Side-chain substitutions in a minibinder against phosphohistidine phosphatase

The target is a bacterial phosphohistidine phosphatase, with the sequence: MSSTTKTVLILRHAKSSWDTPSISDKDRPLNSRGQRDAPKVGQLLIEEQLVPDLILTSSAKRARQTANLVVGSSQYAHGITEVSQFYLAQPLAYMSYLSDLPDHYSRVMVIGHNPGLELLIDELTGCHETMPTAALAQVCLPIDNWPEILSLNNKNRGQLIRLWRPKETFIQ

The starting binder has the sequence: NKEKEKLIKELGEQYVKLRELDDDRIFWVLLQMGKIKPESLSPDEVDEIFKKMSEKELKELLKYLKEFLKRR

Modelled complex:
Amino acid sequence: MSSTTKTVLILRHAKSSWDTPSISDKDRPLNSRGQRDAPKVGQLLIEEQLVPDLILTSSAKRARQTANLVVGSSQYAHGITEVSQFYLAQPLAYMSYLSDLPDHYSRVMVIGHNPGLELLIDELTGCHETMPTAALAQVCLPIDNWPEILSLNNKNRGQLIRLWRPKETFIQ
Amino acid sequence: NKEKEKLIKELGEQYVKLRELDDDRIFWVLLQMGKIKPESLSPDEVDEIFKKMSEKELKELLKYLKEFLKRR
């Protein structure tokens, strides 16, 4: 049996509302655009055969709502895991959490925030890409076991396979 | 003072642009600088945080945000 690579799907939360500026930033919900875009990500996962075996989301309301809408449209059959450490996180928070995962998880989605997600793509792959809200990145890691994510280097980098941005992807 | 007030006004303008992009960068930087706790800041309190920051900190934040937004 060949060793399988690990896939990290990196999803920036969908467009959020700024209509109620007195609520905590962590509690800002999706706006109507975000509510329309998030289900399209779920459908994209089906179309590309990329439905994850684990979804990890920031505890921010906008991220949790994005995760729920993606689940509702994607045939994902498991619970969503909230990770409070992903709120406005740096790359290391994502990588440290992933490094502790059971190795049977092979395609894991993280849902979070910028600039941390753009920096995470750079850290994993060396690619400098912008991620608008609801953008989805597919990253392939040359690792057999999750702890190896902390040991990636220039000779052993992940690859950014695809980056779907809403304006380019959801124009139909 | 007048210089600090100018910096706060300019930061407010950058914050409006960031909100249009739904970009969390300002809260991310404030969190890294230790100016907020994860669950303690609402968007309408940002101006009061700026008023409590030093002129040096305001200049550093403004430089960072302008460099990011210039590429847009």

All structures and binding outcomes described here are computed, and none has been measured.

The first step changes binder isoleucine 36 to alanine, at a loop position with no lasting target contact. The variant is predicted to behave as an improved binder and becomes the running best. Ala36 is also clear of the target, and binder Ser42 stops packing against target Ile23, so the contacts do not explain the gain.

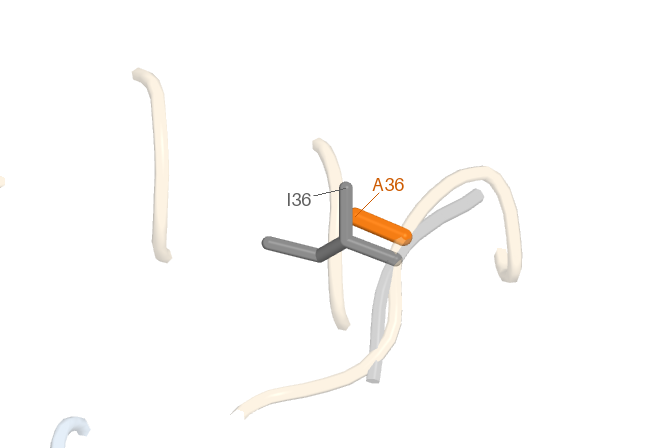
Isoleucine 36 to alanine, with the old side chain gray and the new one orange; target residues, blue in these close-ups, are too distant to appear here. Here and below, any dashes link polar atoms that lie close in one sampled model; the discussion ignores those that don't recur across predictions.

The second step changes binder aspartate 22 to leucine. This loop aspartate forms a salt bridge with target Arg28, hydrogen-bonds to Arg12, Ser16 and Trp18, and lies against Lys15 and Thr133. The predicted effect on affinity is strongly detrimental, and Asp22 stays. Leu22 holds no stable contact, and binder Asp24 loses its bonds to target His13 and Arg62. A hydrocarbon side chain probably cannot satisfy this polar, positively charged pocket.

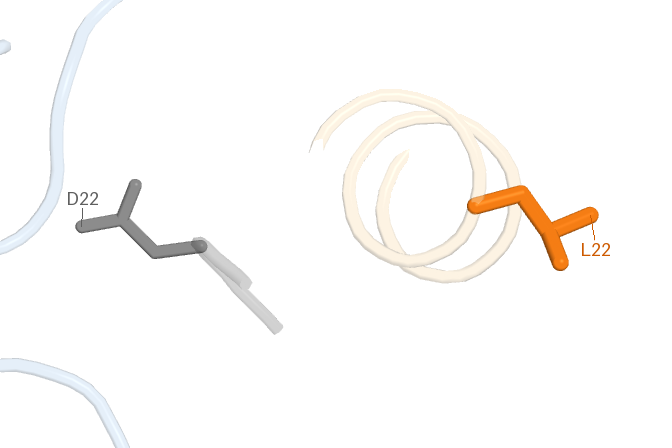
Aspartate 22 to leucine, with the old binder overlaid on the new pose and no target residue near enough to draw.

The third step changes binder aspartate 23, a loop residue that only grazes target Arg12, to glutamate. With this substitution the binder is predicted to hold the target far more tightly, and it becomes the running best. Glu23 forms a salt bridge with target Lys15, hydrogen-bonds to Ser16 and, through the backbone, to Arg28, and packs against His13, Trp18 and Thr133. Binder Asp22 gives up contacts with target Lys15 and Ser16, and both it and binder Asp24 now pair with target Arg12. The extra methylene seems to let the carboxylate reach into the pocket while its acidic neighbors rearrange.

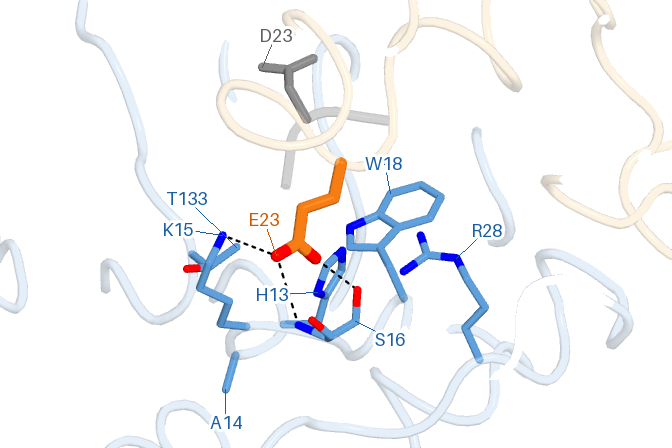
Aspartate 23 to glutamate, shown with target His13, Lys15, Ser16, Trp18, Arg28 and Thr133.

The fourth step combines binder leucine 41 to asparagine with arginine 71 to serine. Leu41, in a loop, shares a backbone hydrogen bond with target Asp25, while Arg71, in the fourth helix, has no persistent contact. The variant is predicted to bind better, and both substitutions are carried forward. Asn41 keeps the backbone bond and Ser71 remains off the interface. Binder Pro38 gains a backbone bond to target Lys26, and binder Leu31 packs on target Leu88. The benefit may be indirect and cannot be assigned to either substitution.

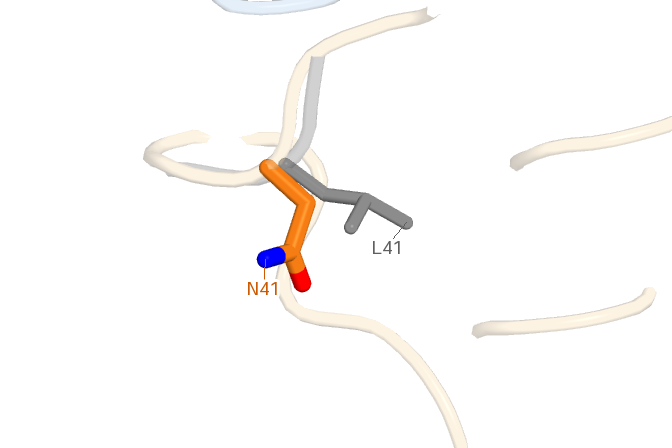
Leucine 41 to asparagine, with no target residue near enough to draw.

The fifth step changes binder glutamate 23 to lysine and phenylalanine 27 to arginine. Glu23 occupies the pocket beside target Lys15, and Phe27, in the second helix, rests on target Asp25. Adding this pair should make predicted binding much weaker, so neither is kept. The model cannot place the binder with confidence, leaving no contacts to interpret. Repulsion between added positive charge and the basic pocket is plausible, although the two effects are not separated.

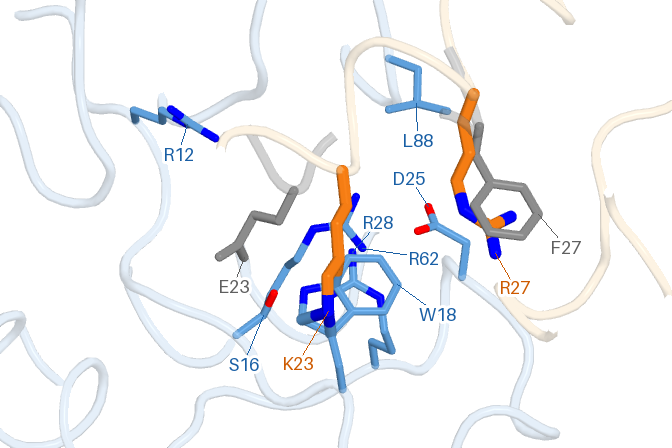
Glutamate 23 to lysine and phenylalanine 27 to arginine, shown with target Arg12, Ser16, Trp18, Asp25, Arg28, Arg62 and Leu88.

The sixth step changes binder phenylalanine 27 to serine and leucine 31 to lysine. These second-helix residues pack against target Asp25 and Leu88, respectively. Incorporating both is expected to reduce affinity sharply, and the running best stands. Ser27 hydrogen-bonds to target Asp25, and Lys31 bonds to the backbone of target Tyr87 while still touching Leu88, but binder Asp24 loses its bonds to target His113 and Asn114. The new polar contacts apparently do not compensate for this and for the lost hydrophobic bulk.

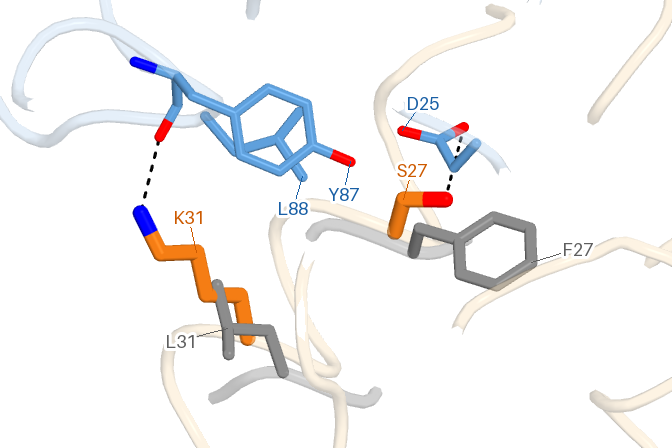
Phenylalanine 27 to serine and leucine 31 to lysine, shown with target Asp25, Tyr87 and Leu88.

The seventh step changes binder aspartate 22 to glutamate and serine 42 to tryptophan. Asp22 pairs with target Arg12, while Ser42, in a loop, bonds to the backbone of target Pro21 and touches Ser22 and Ile23. The variant is modelled as a severely compromised binder and is set aside. No reliable arrangement of the complex emerges. The indole may crowd the target loop, or the longer acid may disturb the pocket.

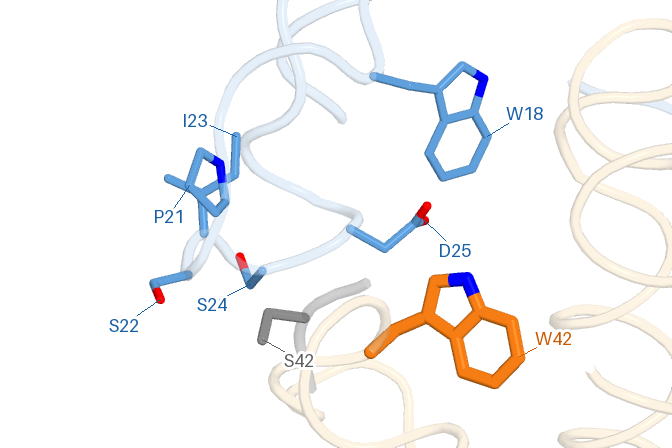
Serine 42 to tryptophan, shown with target Trp18 and Pro21 through Asp25.

The eighth step changes binder aspartate 44 to glutamate. Asp44, in the third helix, shares a backbone hydrogen bond with target Pro21 and packs against Pro21 and Ser22. No appreciable effect on affinity is expected, and Asp44 is retained. Glu44 makes the same contacts, which suggests that the length of this acid matters little.

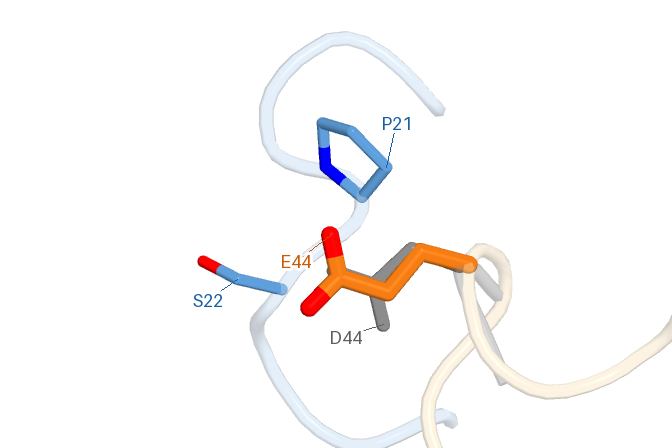
Aspartate 44 to glutamate, shown with target Pro21 and Ser22.

The ninth step changes the same binder residue, aspartate 44, to glycine, removing the side chain beside target Pro21 and Ser22. This binder is predicted to hold the target much as the running best does, and does not replace it. Gly44 loses the packing but keeps the bond to target Pro21, so the main chain probably supplies what matters here.

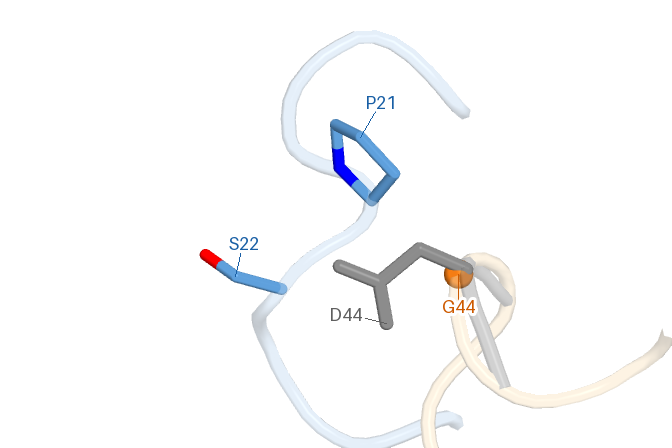
Aspartate 44 to glycine, shown with target Pro21 and Ser22.

The tenth step changes binder isoleucine 26, a second-helix residue that just brushes target Trp18, to valine. The variant is predicted to bind worse, and Ile26 stays. Val26 makes no regular target contact, and binder Glu23 no longer packs against target His13 or Trp18. The larger isoleucine may help to seat the acidic loop despite its own marginal contact.

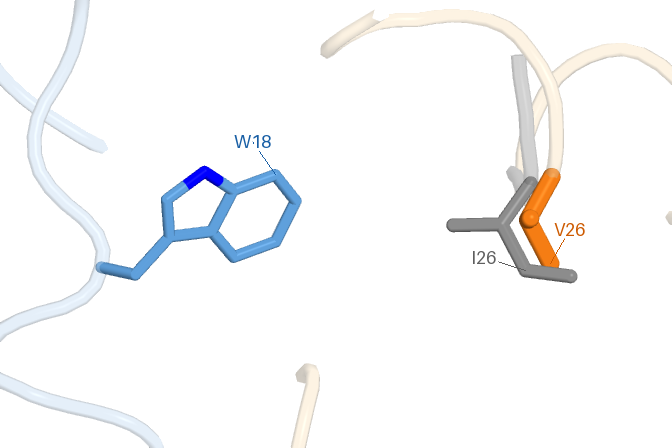
Isoleucine 26 to valine, shown with target Trp18.

The eleventh step changes binder arginine 19 to glutamine and glutamate 23 to asparagine. Arg19, in the first helix, lies against target Trp18, and Glu23 bonds to target Lys15 and Ser16. Adding these substitutions should weaken computed binding greatly, and both are dropped. Gln19 still packs on target Trp18, but Asn23 only skims Arg12 and Trp18, and binder Asp22 and Asp24 lose their salt bridges to target Arg12. The shorter, neutral residue at position 23 is the likelier cause, though it is not tested alone.

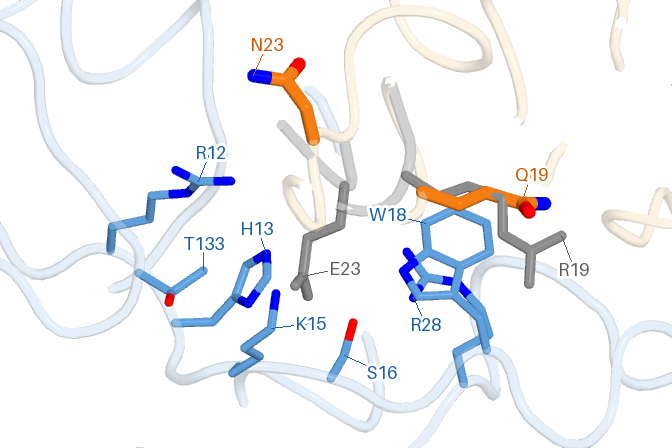
Glutamate 23 to asparagine and arginine 19 to glutamine, shown with target Arg12, His13, Lys15, Ser16, Trp18, Arg28 and Thr133.

The twelfth step changes binder aspartate 22, the partner of target Arg12, to glycine. Incorporating glycine is predicted to lower affinity substantially, so Asp22 remains. Gly22 has only glancing contact with target Lys15, Trp18 and Thr133, and binder Glu23 trades its salt bridge with target Lys15 for one with Arg12. Asp22 thus appears both to supply charge and to keep its neighbor in position.

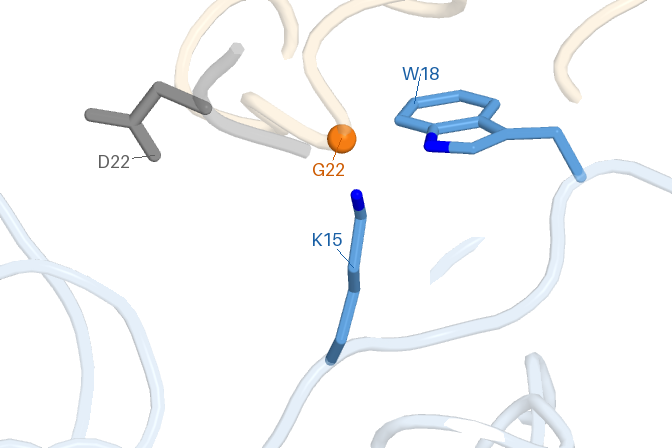
Aspartate 22 to glycine, with the old binder overlaid on the new pose, shown with target Lys15 and Trp18.

The thirteenth step changes binder glutamate 39 to tyrosine and aspartate 44 to phenylalanine. Glu39, in a loop, has a backbone-mediated bond to target Ser24 and packs on Lys26 and Tyr87, while Asp44 bonds to the backbone of target Pro21. The variant behaves in the model as a badly compromised binder and is not kept. Tyr39 hydrogen-bonds to target Lys26 but leaves Ser24 and Tyr87. Phe44 packs on target Trp18, Thr20, Pro21 and Arg28, yet lacks the backbone bond that glutamate and glycine preserve. Either ring could be displacing this segment.

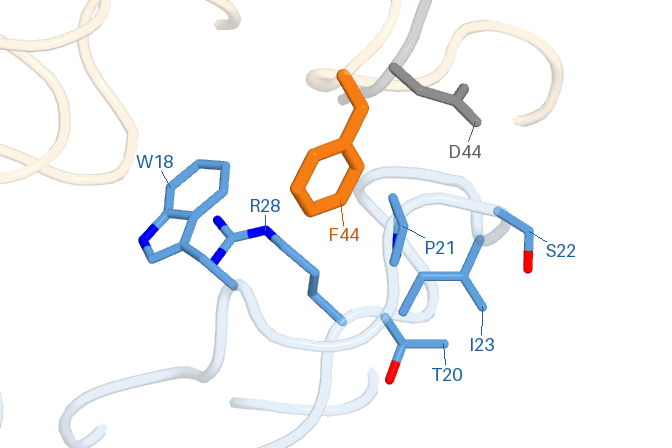
Aspartate 44 to phenylalanine, shown with target Trp18, Thr20, Pro21, Ser22, Ile23 and Arg28.

The fourteenth step changes binder aspartate 22 to glutamate and proline 38 to lysine. Asp22 pairs with target Arg12. Pro38, in a loop, makes backbone-mediated bonds to target Asp25, Lys26 and Tyr87, and packs on Asp25, Tyr87 and Leu88. The computed effect on affinity is highly detrimental, and the running best is unchanged. Glu22 keeps the salt bridge, whereas Lys38 retains only packing on target Tyr87. Losing the rigid proline may loosen the loop, but Glu22 appears in both this step and the seventh and cannot be cleared.

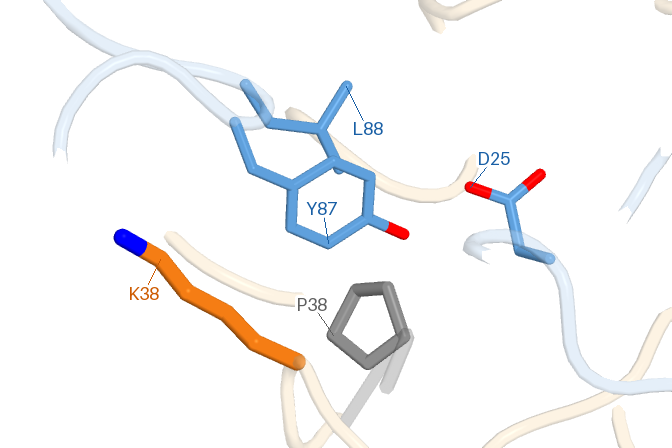
Proline 38 to lysine, shown with target Asp25, Tyr87 and Leu88.

The fifteenth step changes binder glutamate 23, with its bonds to target Lys15, Ser16 and Arg28, to proline. The resulting binder is predicted to hold the target far more loosely, and Glu23 stays. Pro23 packs only on target Trp18, and binder Asp24 gains a salt bridge to target Arg28 but loses His13, His113 and Asn114. Proline offers neither charge nor reach, and its ring may also distort the loop.

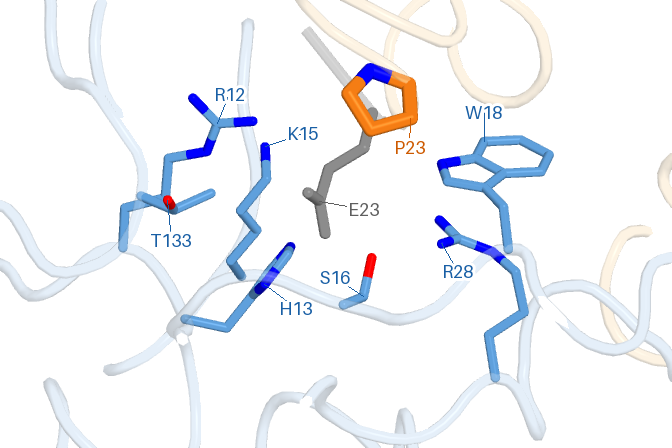
Glutamate 23 to proline, shown with target Arg12, His13, Lys15, Ser16, Trp18, Arg28 and Thr133.

The sixteenth step changes binder tyrosine 15, which packs on target Trp18 from the first helix, to phenylalanine. The variant is predicted to bind about as well as the running best, and Tyr15 is retained. Phe15 packs on the same tryptophan, suggesting that the hydroxyl contributes little.

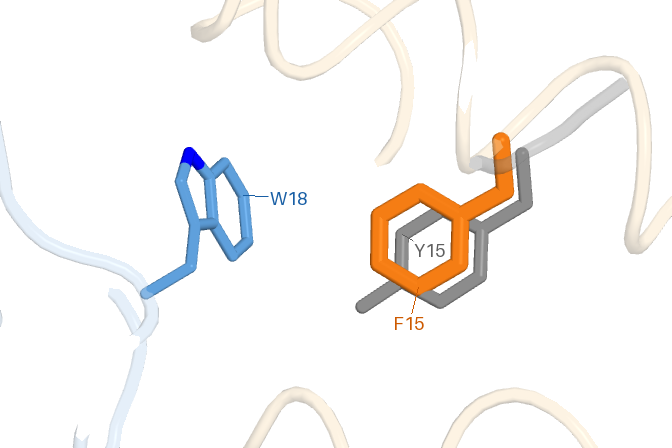
Tyrosine 15 to phenylalanine, shown with target Trp18.

The best design overall is the one reached at the fourth step, carrying isoleucine 36 to alanine, aspartate 23 to glutamate, leucine 41 to asparagine and arginine 71 to serine. It is predicted to bind far better than the starting binder, with a confidently modelled interface. Its sequence is: NKEKEKLIKELGEQYVKLRELDEDRIFWVLLQMGKAKPESNSPDEVDEIFKKMSEKELKELLKYLKEFLKSR

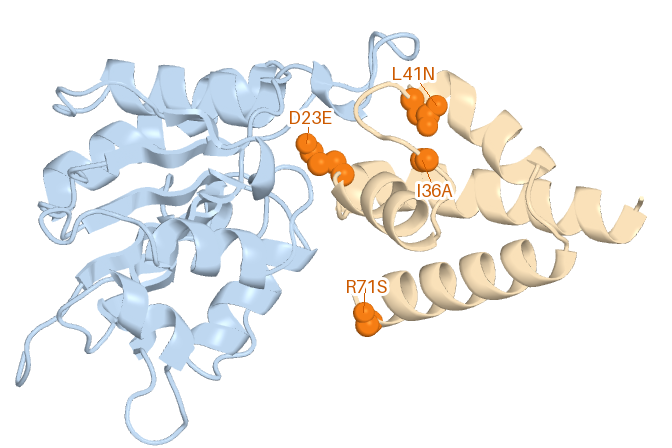
The final complex, with the target pale blue, the binder pale orange and the side chains that differ from the start as orange spheres.

The predictions chiefly favor acidic binder residues at positions 22 to 24, facing the target pocket lined by Arg12, His13, Lys15, Arg28, Arg62 and His113. Position 22 does best as aspartate, and position 23 as glutamate, which combines charge with reach. Asp24 is never varied, but its bonds weaken in several poorer variants. Neutral or positive replacements within this run of acids are best avoided.

Around the pocket, the predictions favor keeping binder Ile26 and the hydrophobic Phe27, Trp28 and Leu31, which lie against target Asp25, Leu88 and Pro115, although Trp28 is untested and Phe27 and Leu31 are changed only in pairs. Either tyrosine or phenylalanine serves at binder position 15, beside target Trp18. Binder residues 38 to 44 follow the target loop from Pro21 to Lys26 largely through backbone hydrogen bonds, and position 44 accepts aspartate, glutamate or glycine. On the evidence of paired substitutions, the predictions favor retaining Pro38 and avoiding bulky aromatic side chains at binder positions 39, 42 and 44.